The starting design was an antibody Fv directed at the FKBP-type PPIase domain of Synechococcus sp. trigger factor, and it sat mainly on the domain's loops. Structures and effects on binding were all computed rather than measured.

Target: GDVAVVSFSGVFSDDKSAIEGGSANGLDVELEEGRMISGFVEGVVGMKPGDKKDVDCQFPDDYPEETCRGRKALFSISLDELKGRELP

Starting design: VH: QVQLQQSGPGLVKPSQTLSLTCGISGDSITSSPSTANWLRQSPSRGLEWLGRTYPYSPGNNDYAVSMKSRITINPDTSRNQFSLQLNSVTPEDTAVYYCARMDFFSKDEALNSFHVWGRGTLVTVSS VL: QSVLTQPPSASGTPGQRVTISCSGSSSNIGRNVVNWYQQVPGKPPKLLIYYNNKRPSGVSDRFSGSKSGTSASLAISGLQSEDEADYYCEARDSSLKGYVFGGGTKLTVL

Folding the sequences together gives this model.
């Protein structure tokens, strides 16, 4: 499937604290439902290389990691490259 | 399907550095938000998590408190590998060492579970 | 001296149901998911149960997991000779900021 190369950093929306493991530089992300937390892939749809966007995401209430469980997150996402066709 | 291939010497002398490498096939080390982990197993202590690196987020490492003074785990994204270095080893470090993967943001069995393991490397620390 | 406590052994005869307990604390099982691993001699551990009670693809529905408070349990129904293995529970420990395992339970099928 389509792959986006993204750079991002995430914070929890309530206290703006950094999310452990929630930042990346040049990560290949398959643009497929279920590969990332809710909101992430949807937020990348429509971006073009060079775009930057703040994307609201939601950790589920049953998320295994306690510090993330049920919390909203804000990811600052930069689209570095599209590999394959542009997202619908 | 992802597979992990371990390499490194099986004999190390006390006070030296134990060094192991884990290569990844079937996937890129950075193709998902996966952590690269080292664990070990011995009869006296059982299974122990030693630490991890975040290949997709360079500069981040988590080490077990008991190990943090002696351990280094590094990704090598260009070779699709990651390594373990354990300094100042003693015979108590004799164990089977495993590399393993755990995803951080996935919504499936990879999330917060060691779902892929290497075959293990017996390392004996002896004079 | 493992952080999570398991009985060192368990046994049963073919067709029986066996349970394996795993006892922890509020810093691990009490607030984090429990995973279970099966280890056949000479092989690495294999994920058997994740997220307390879910089975990966390819794991028989004879295996089930549960969690209550600071304890977890693995149940094996319809015991078979190939179930003879070591079983480990595992959880993240929020105080240690790492992953902790039980000491393992050697299951013997008589």
């Amino acid at each position: 499937g389509d792959v986006a190369v993204v750079s991002f950093s995430g914070v929890f929306s309530d206290d703006k604290s950094a999310i452990e493991g929630g930042s990346a530089n040049g990560l290949d992300v398959e643009l497929e439902e279920g590969r990332m937390i809710s909101g992430f892939v949807e937020g990348v749809v429509g971006m073009k290389p060079g775009d930057k966007k703040d994307v609201d995401c939601q950790f589920p209430d049953d998320y295994p990691e306690e510090t993330c469980r049920g919390r909203k997150a804000l990811f600052s996402i930069s689209l570095d490259e599209l590999k394959g066709r542009e997202l619908p | 399907q992802v597979q992990l291939q371990q390499s490194g010497p099986g004999l190390v002398k006390p006070s030296q550095t134990l060094s192991l490498t884990c290569g990844i096939s079937g996937d890129s080390i950075t193709s998902s938000p996966s952590t690269a982990n080292w664990l070990r197993q011995s009869p006296s202590r059982g299974l122990e998590w030693l630490g991890r690196t975040y290949p997709y987020s360079p500069g981040n490492n988590d080490y077990a408190v008991s190990m943090k003074s002696r351990i280094t785990i590094n990704p090598d994204t260009s070779r699709n590998q990651f390594s373990l270095q354990l300094n100042s080893v003693t015979p108590e470090d004799t164990a089977v060492y495993y590399c393993a993967r755990m995803d951080f943001f996935s919504k499936d069995e990879a999330l917060n579970s060691f779902h892929v393991w290497g075959r293990g490397t017996l390392v004996t620390v002896s004079s | 001296q493992s952080v999570l406590t398991q009985p060192p052994s368990a046994s049963g005869t073919p067709g029986q149901r066996v349970t394996i307990s795993c006892s922890g604390s509020s810093s691990n099982i009490g607030r984090n998911v429990v995973n279970w691993y099966q280890q056949v001699p000479g092989k690495p551990p294999k994920l058997l149960i994740y997220y307390n009670n879910k089975r990966p693809s390819g794991v028989s529905d004879r295996f089930s997991g549960s969690k209550s408070g600071t304890s977890a349990s693995l149940a094996i129904s319809g015991l078979q000779s190939e179930d003879e293995a070591d079983y480990y529970c595992e959880a993240r420990d929020s105080s240690l900021k790492g992953y902790v395992f039980g000491g393992g339970t050697k299951l013997t099928v008589l």

H: and L: mark heavy- and light-chain residues, numbered sequentially along each chain; target residues have no prefix. CDR-H2 lay along the E20–S23 stretch, with H:R52 forming a salt bridge to E20. In CDR-H3, H:F105 rested on G21, G22, F59 and F75, and H:L111 on Y63 and P64. The light chain faced the acidic D62–E66 segment, pairing L:Y51 with D62, L:R92 with E65 and L:R31 with E66.

Against the starting design, the H:S32F/H:S106T/L:V33T mutant lost heavily on predicted affinity. Originally, H:S32 in CDR-H1 had grazed L27, H:S106 in CDR-H3 had grazed R35, and L:V33 in CDR-L1 had packed against P64. The mutant could not be placed reliably, and the loss could not be assigned to any one replacement.

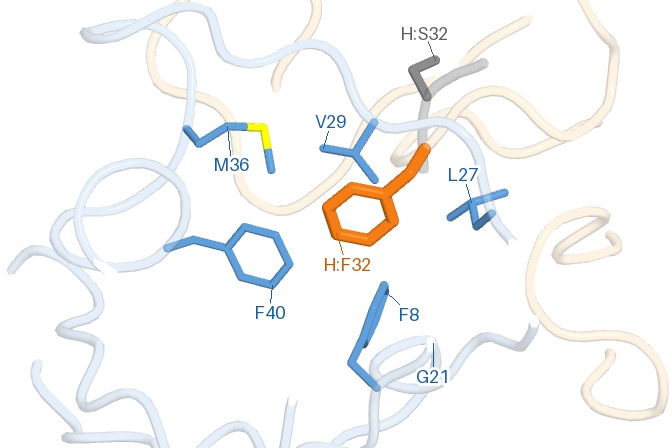
H:S32F near F8, L27, M36 and F40, with the old side chain gray, the new one orange and target residues blue. Only one of the repeated predictions is pictured each time, with dashes for its possible hydrogen bonds; only those that persist from model to model count as bonds in the text.

When H:S32F/H:F104I was introduced instead, predicted binding weakened. H:F104, in CDR-H3, had hydrogen-bonded to Y63 through its backbone, which isoleucine could in principle also do. No dependable pose emerged to show whether it did.

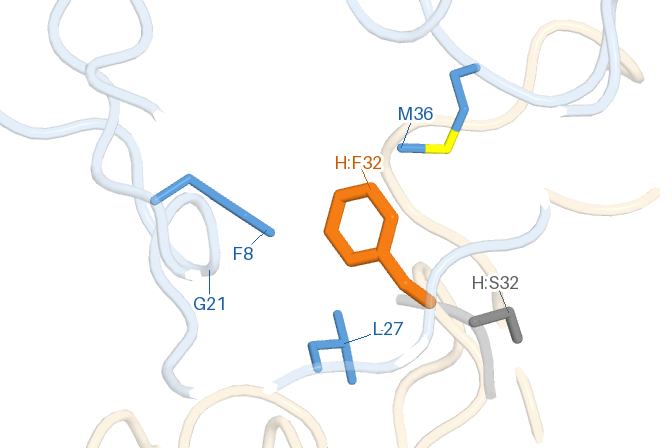
H:S32F near F8, G21, L27 and M36.

The computed effect of H:S32F alone was a reduction in binding, again with an uncertain pose. Exchanging a small hydroxyl for an aromatic ring beside L27 apparently did not suit the loops as they then stood.

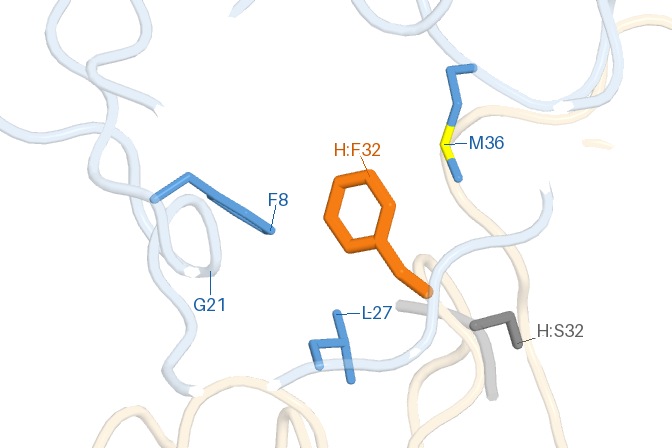
H:S32F on its own, beside F8, G21, L27 and M36.

The predicted effect of H:F104I/H:S106T was strongly positive, and this mutant became the best design so far. H:I104 only brushed G21 and Y63, while H:T106 added a light touch on M36 to that on R35. More changed elsewhere: H:T30 made a backbone hydrogen bond with D28, H:Y56 packed on S23 and L:R92 gained a salt bridge to E20, although L:R31 lost its bridge to E66. Both new side chains are β-branched and restrict the backbone, so the pair may have acted by reshaping CDR-H3.

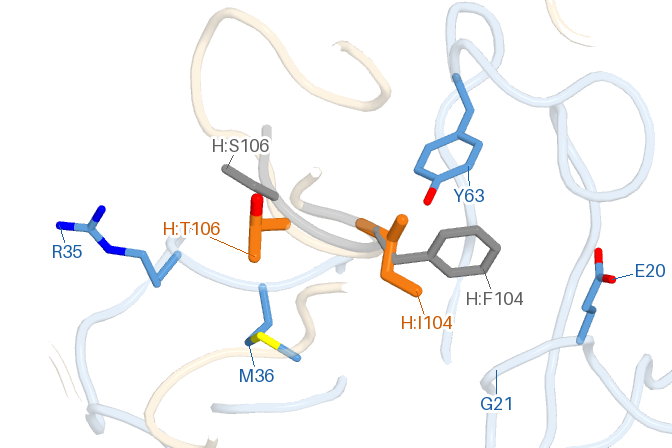
H:F104I and H:S106T among E20, G21, R35, M36 and Y63.

H:R52K/H:Y54R/H:Y56R, in CDR-H2, was expected to weaken the complex greatly. H:R52 had paired with E20, and both tyrosines had lain on G21, with H:Y56 also hydrogen-bonding to its backbone and covering S23, A24 and L27. The mutant had no reliable pose. Glycine leaves flat backbone exposed, which plausibly suited rings better than flexible, charged side chains.

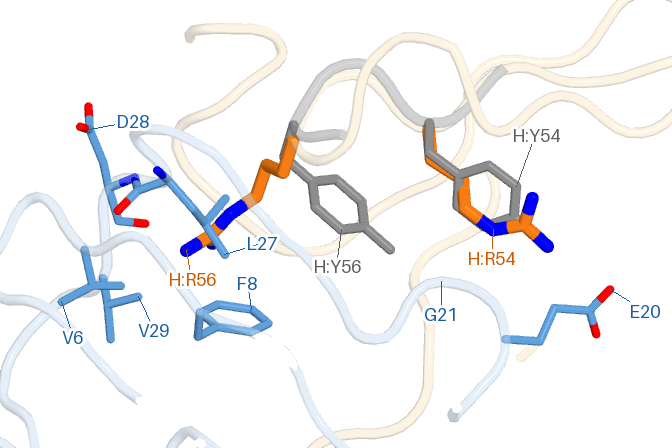
H:Y56R and H:Y54R laid onto the earlier design's pose, near E20, G21, L27 and D28.

Against the best design so far, the L:Y51L/L:R92L mutant fell far behind on predicted affinity and could not be positioned with confidence. L:Y51, in CDR-L2, had hydrogen-bonded to the D62 backbone and packed on D62 and P64; L:R92, in CDR-L3, had bridged E20 and E65. Leucine could supply neither the hydroxyl nor the charge.

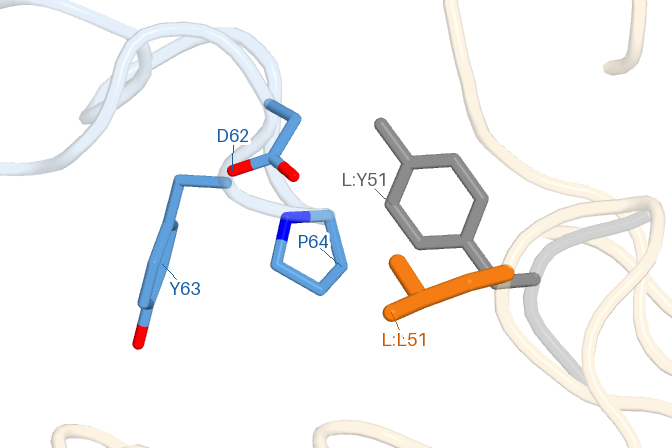
L:Y51L beside D62, Y63 and P64.

With H:F105Q/L:R92K introduced, modelled binding weakened sharply, and the pose was unresolved. H:F105 had packed against I19, G21, G22 and F59 while its backbone bonded to I37 and Y63. Glutamine was probably too polar for that site, and lysine may have spanned E20 and E65 less well than arginine, but these effects were not separated.

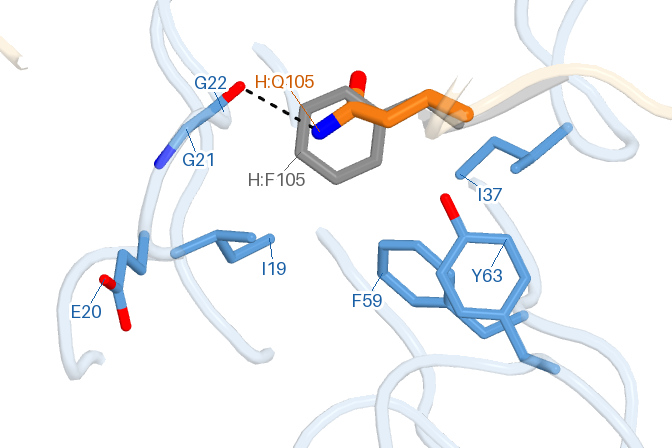
H:F105Q among I19, G21, G22, I37, F59 and Y63.

The predicted effect of L:Y51L alone was a large reduction in binding. Leucine still packed on P64 but lost both the packing and the hydrogen bond at D62. H:K107 also left M36, and a restored L:R31–E66 salt bridge did not compensate. The site thus appeared to need tyrosine's reach and hydroxyl as well as hydrophobic bulk.

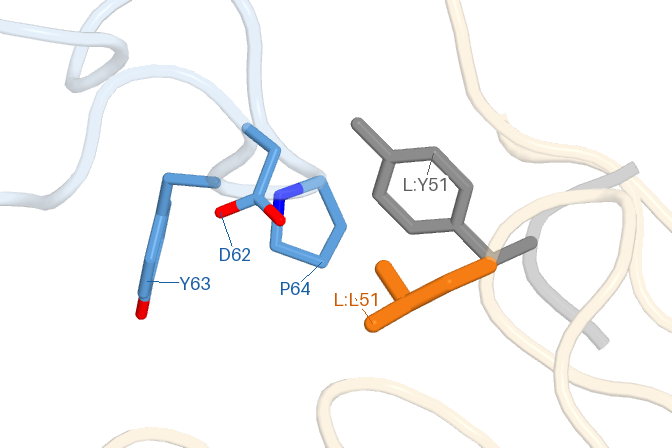
L:Y51L on its own, next to D62, Y63 and P64.

The computed effect of H:P33N was strongly negative. This CDR-H1 proline had packed on L27 and M36. Asparagine gave no trustworthy pose, perhaps because it relaxed the loop and brought a polar amide to a nonpolar patch.

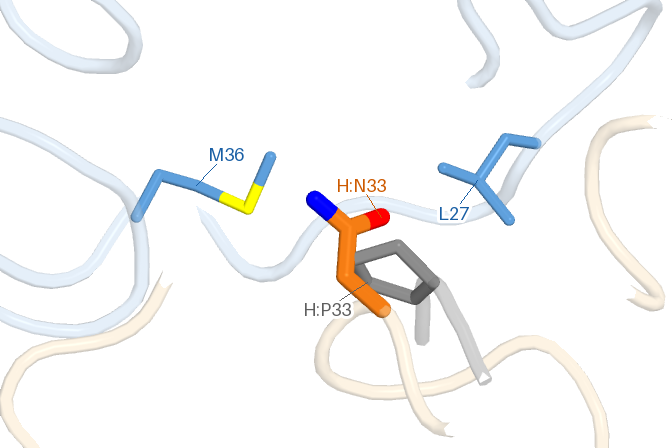
H:P33N near L27 and M36.

H:D108Y, in CDR-H3, was expected to weaken the complex substantially. Aspartate had formed a salt bridge with R35, whereas tyrosine hydrogen-bonded to it and packed against it. The H:T30–D28 bond disappeared, as did the packing of H:K107 on M36 and I37. A neutral ring seemed a poor substitute for a compact counter-charge.

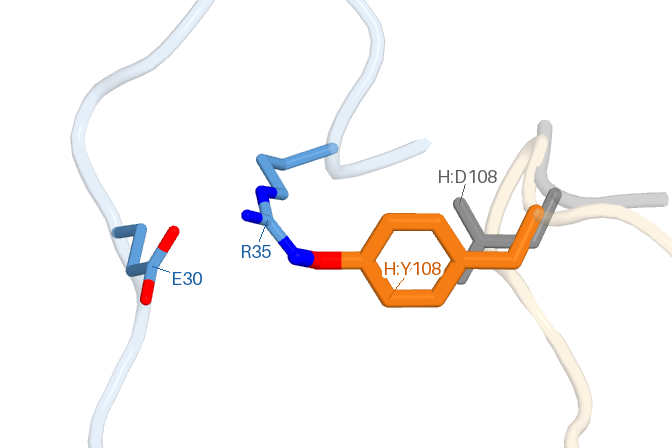
H:D108Y beside E30 and R35.

The H:T30S/H:K107P/L:V33I mutant lost by a wide margin on predicted affinity. H:T30 had bonded to D28 and H:K107 to R35, both backbone to backbone; H:K107 had also lain across G34, M36 and I37, and L:V33 on P64. Without a credible pose, the responsible replacement remained unknown.

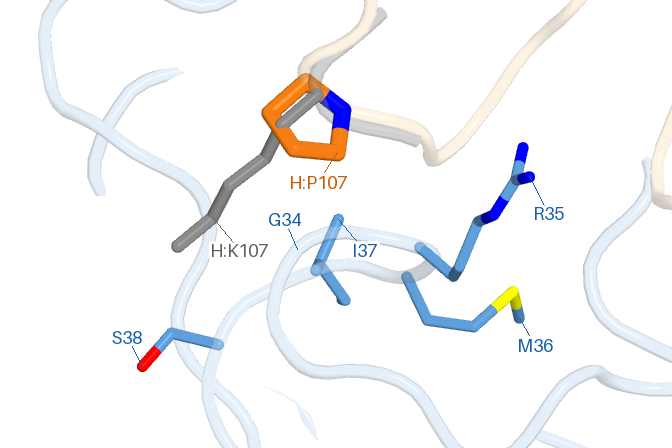
H:K107P near G34, R35, M36, I37 and S38.

When H:F105L was introduced, predicted binding improved, giving a new best design so far. Leucine kept the packing on F59 and the backbone bonds to I37 and Y63, but gave up I19, G21 and G22. Neighbouring H:I104 now packed on G21, while L:R92 lost its bridge to E65. A smaller hydrophobe may have let the loop settle better, though the contacts alone did not account for the gain.

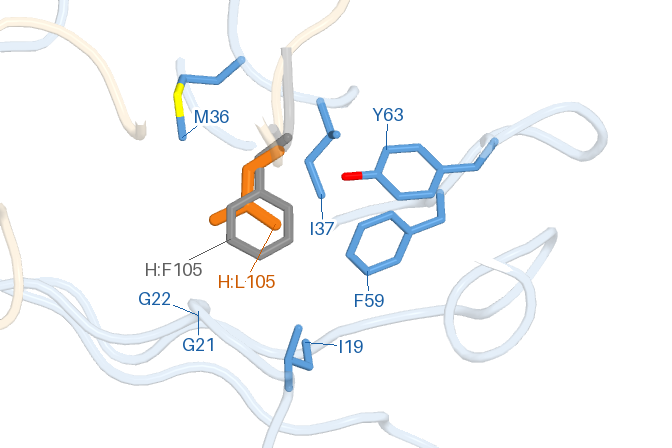
H:F105L among I19, G21, G22, I37, F59 and Y63.

Judged against that design, the modelled effect of H:P33L was a large reduction in binding. Leucine packed on L27 and M36 as proline had, and the L:R92–E65 bridge returned, but the H:T30–D28 and H:L105–I37 backbone bonds were lost. Since both polar and nonpolar replacements fared badly here, proline's hold on loop shape was probably what mattered.

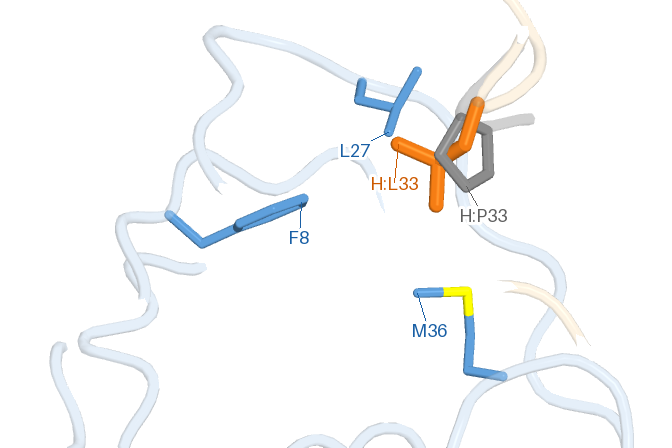
H:P33L near F8, L27 and M36.

The predicted effect of H:S32F/H:K107P/H:E109P was positive, and the mutant was carried forward. Where serine had skimmed L27 and D28, H:F32 packed into the hydrophobic patch of F8, L27, M36 and F40. H:P107 lay on G34 and M36, giving up lysine's backbone bond to R35 and its contact with I37. H:P109 packed on P64, where glutamate had made no lasting contact.

R35 gained a salt bridge from H:D27 and a hydrogen bond from H:S31, though it also came near the like-charged H:R101. The H:T30–D28, H:P33–L27 and H:Y56–S23 contacts were lost. H:S32F and H:K107P had each appeared in losing mutants, so their value seemed to depend on the surrounding loops.

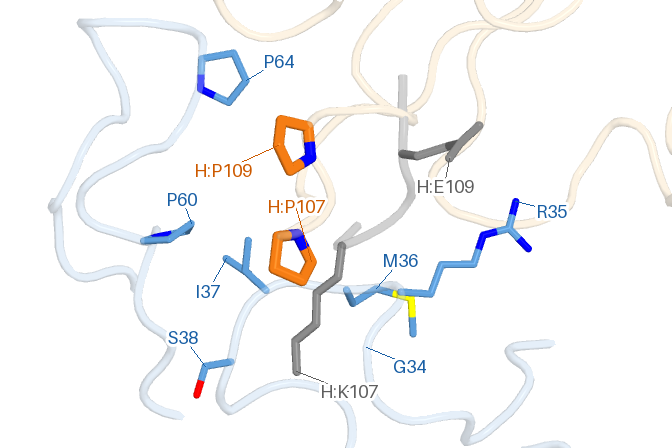
H:K107P and H:E109P with G34, R35, M36, I37, P60 and P64.

H:Y54R/H:L105F was expected to weaken the complex markedly. H:R54 stayed on G21 and added a salt bridge to E20, and H:F105 recovered I19, G21 and G22. The pose shifted, however, separating H:D27 and H:S31 from R35, and H:F32 from F8. The local gains apparently came at the expense of CDR-H1.

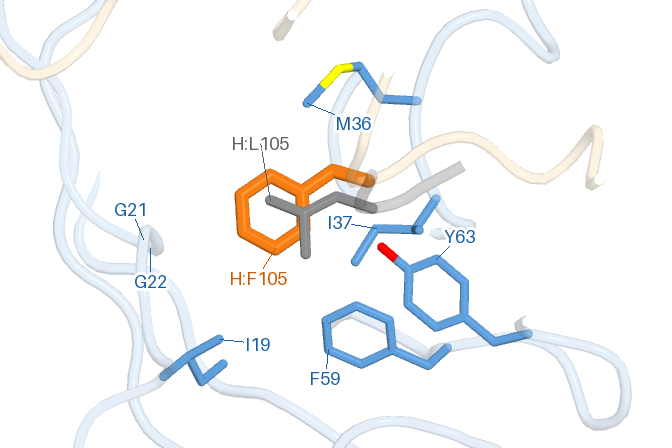
H:L105F among I19, G21, G22, I37, F59 and Y63.

Against the best design so far, the H:T106S/H:P107K/H:P109E mutant lost considerably on predicted affinity. Serine kept threonine's hydrogen bond to the R35 backbone, and lysine regained its own backbone bond there, retaining M36 but not G34. H:E109 still touched P64 but brought negative charge close to D62, and L:N32 lost a hydrogen bond to the E66 backbone. Repulsion and a more flexible CDR-H3 could both have contributed.

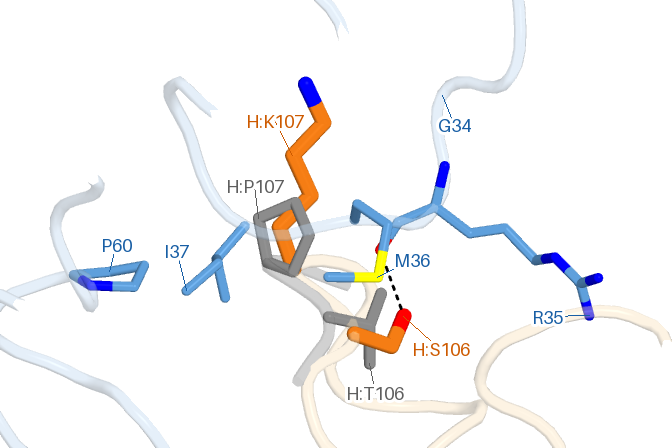
H:P107K and H:T106S near G34, R35, M36, I37 and P60.

The best design overall carried H:S32F/H:F104I/H:F105L/H:S106T/H:K107P/H:E109P, with the light chain unchanged. It was predicted to bind far better than the starting design, through a confidently modelled interface.

Final design: VH: QVQLQQSGPGLVKPSQTLSLTCGISGDSITSFPSTANWLRQSPSRGLEWLGRTYPYSPGNNDYAVSMKSRITINPDTSRNQFSLQLNSVTPEDTAVYYCARMDILTPDPALNSFHVWGRGTLVTVSS VL: QSVLTQPPSASGTPGQRVTISCSGSSSNIGRNVVNWYQQVPGKPPKLLIYYNNKRPSGVSDRFSGSKSGTSASLAISGLQSEDEADYYCEARDSSLKGYVFGGGTKLTVL

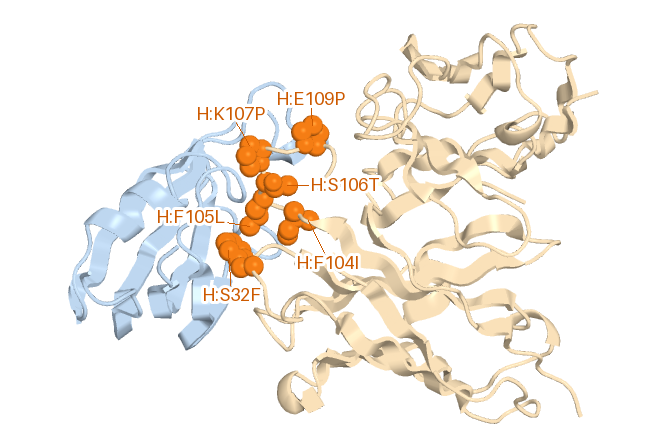
The final complex, with the target pale blue, the binder pale orange and side chains that differ from the start as orange spheres.

For this target, the predictions favored a conformationally restrained CDR-H3: β-branched residues at H:104 and H:106, leucine at H:105 against F59, and prolines at H:107 and H:109 against M36 and P64. With that loop in place, they favored phenylalanine at H:32 in the F8/L27/M36/F40 patch, beside a retained H:P33. They also favored keeping tyrosines at H:54 and H:56 over G21 and at L:51 against D62 and P64. The preferred designs had arginines at H:52 and L:92 facing E20 and E65, and aspartates around R35, where H:D27 and H:D103 formed the final salt bridges.

The predictions argued against replacing H:P33, L:Y51 or H:D108. Less certainly, because these were tried only in combination, they disfavored arginine in place of the CDR-H2 tyrosines, a polar residue at H:105 and an acid at H:109 near D62. Extra local contacts were not favored when they displaced the neighbouring loops.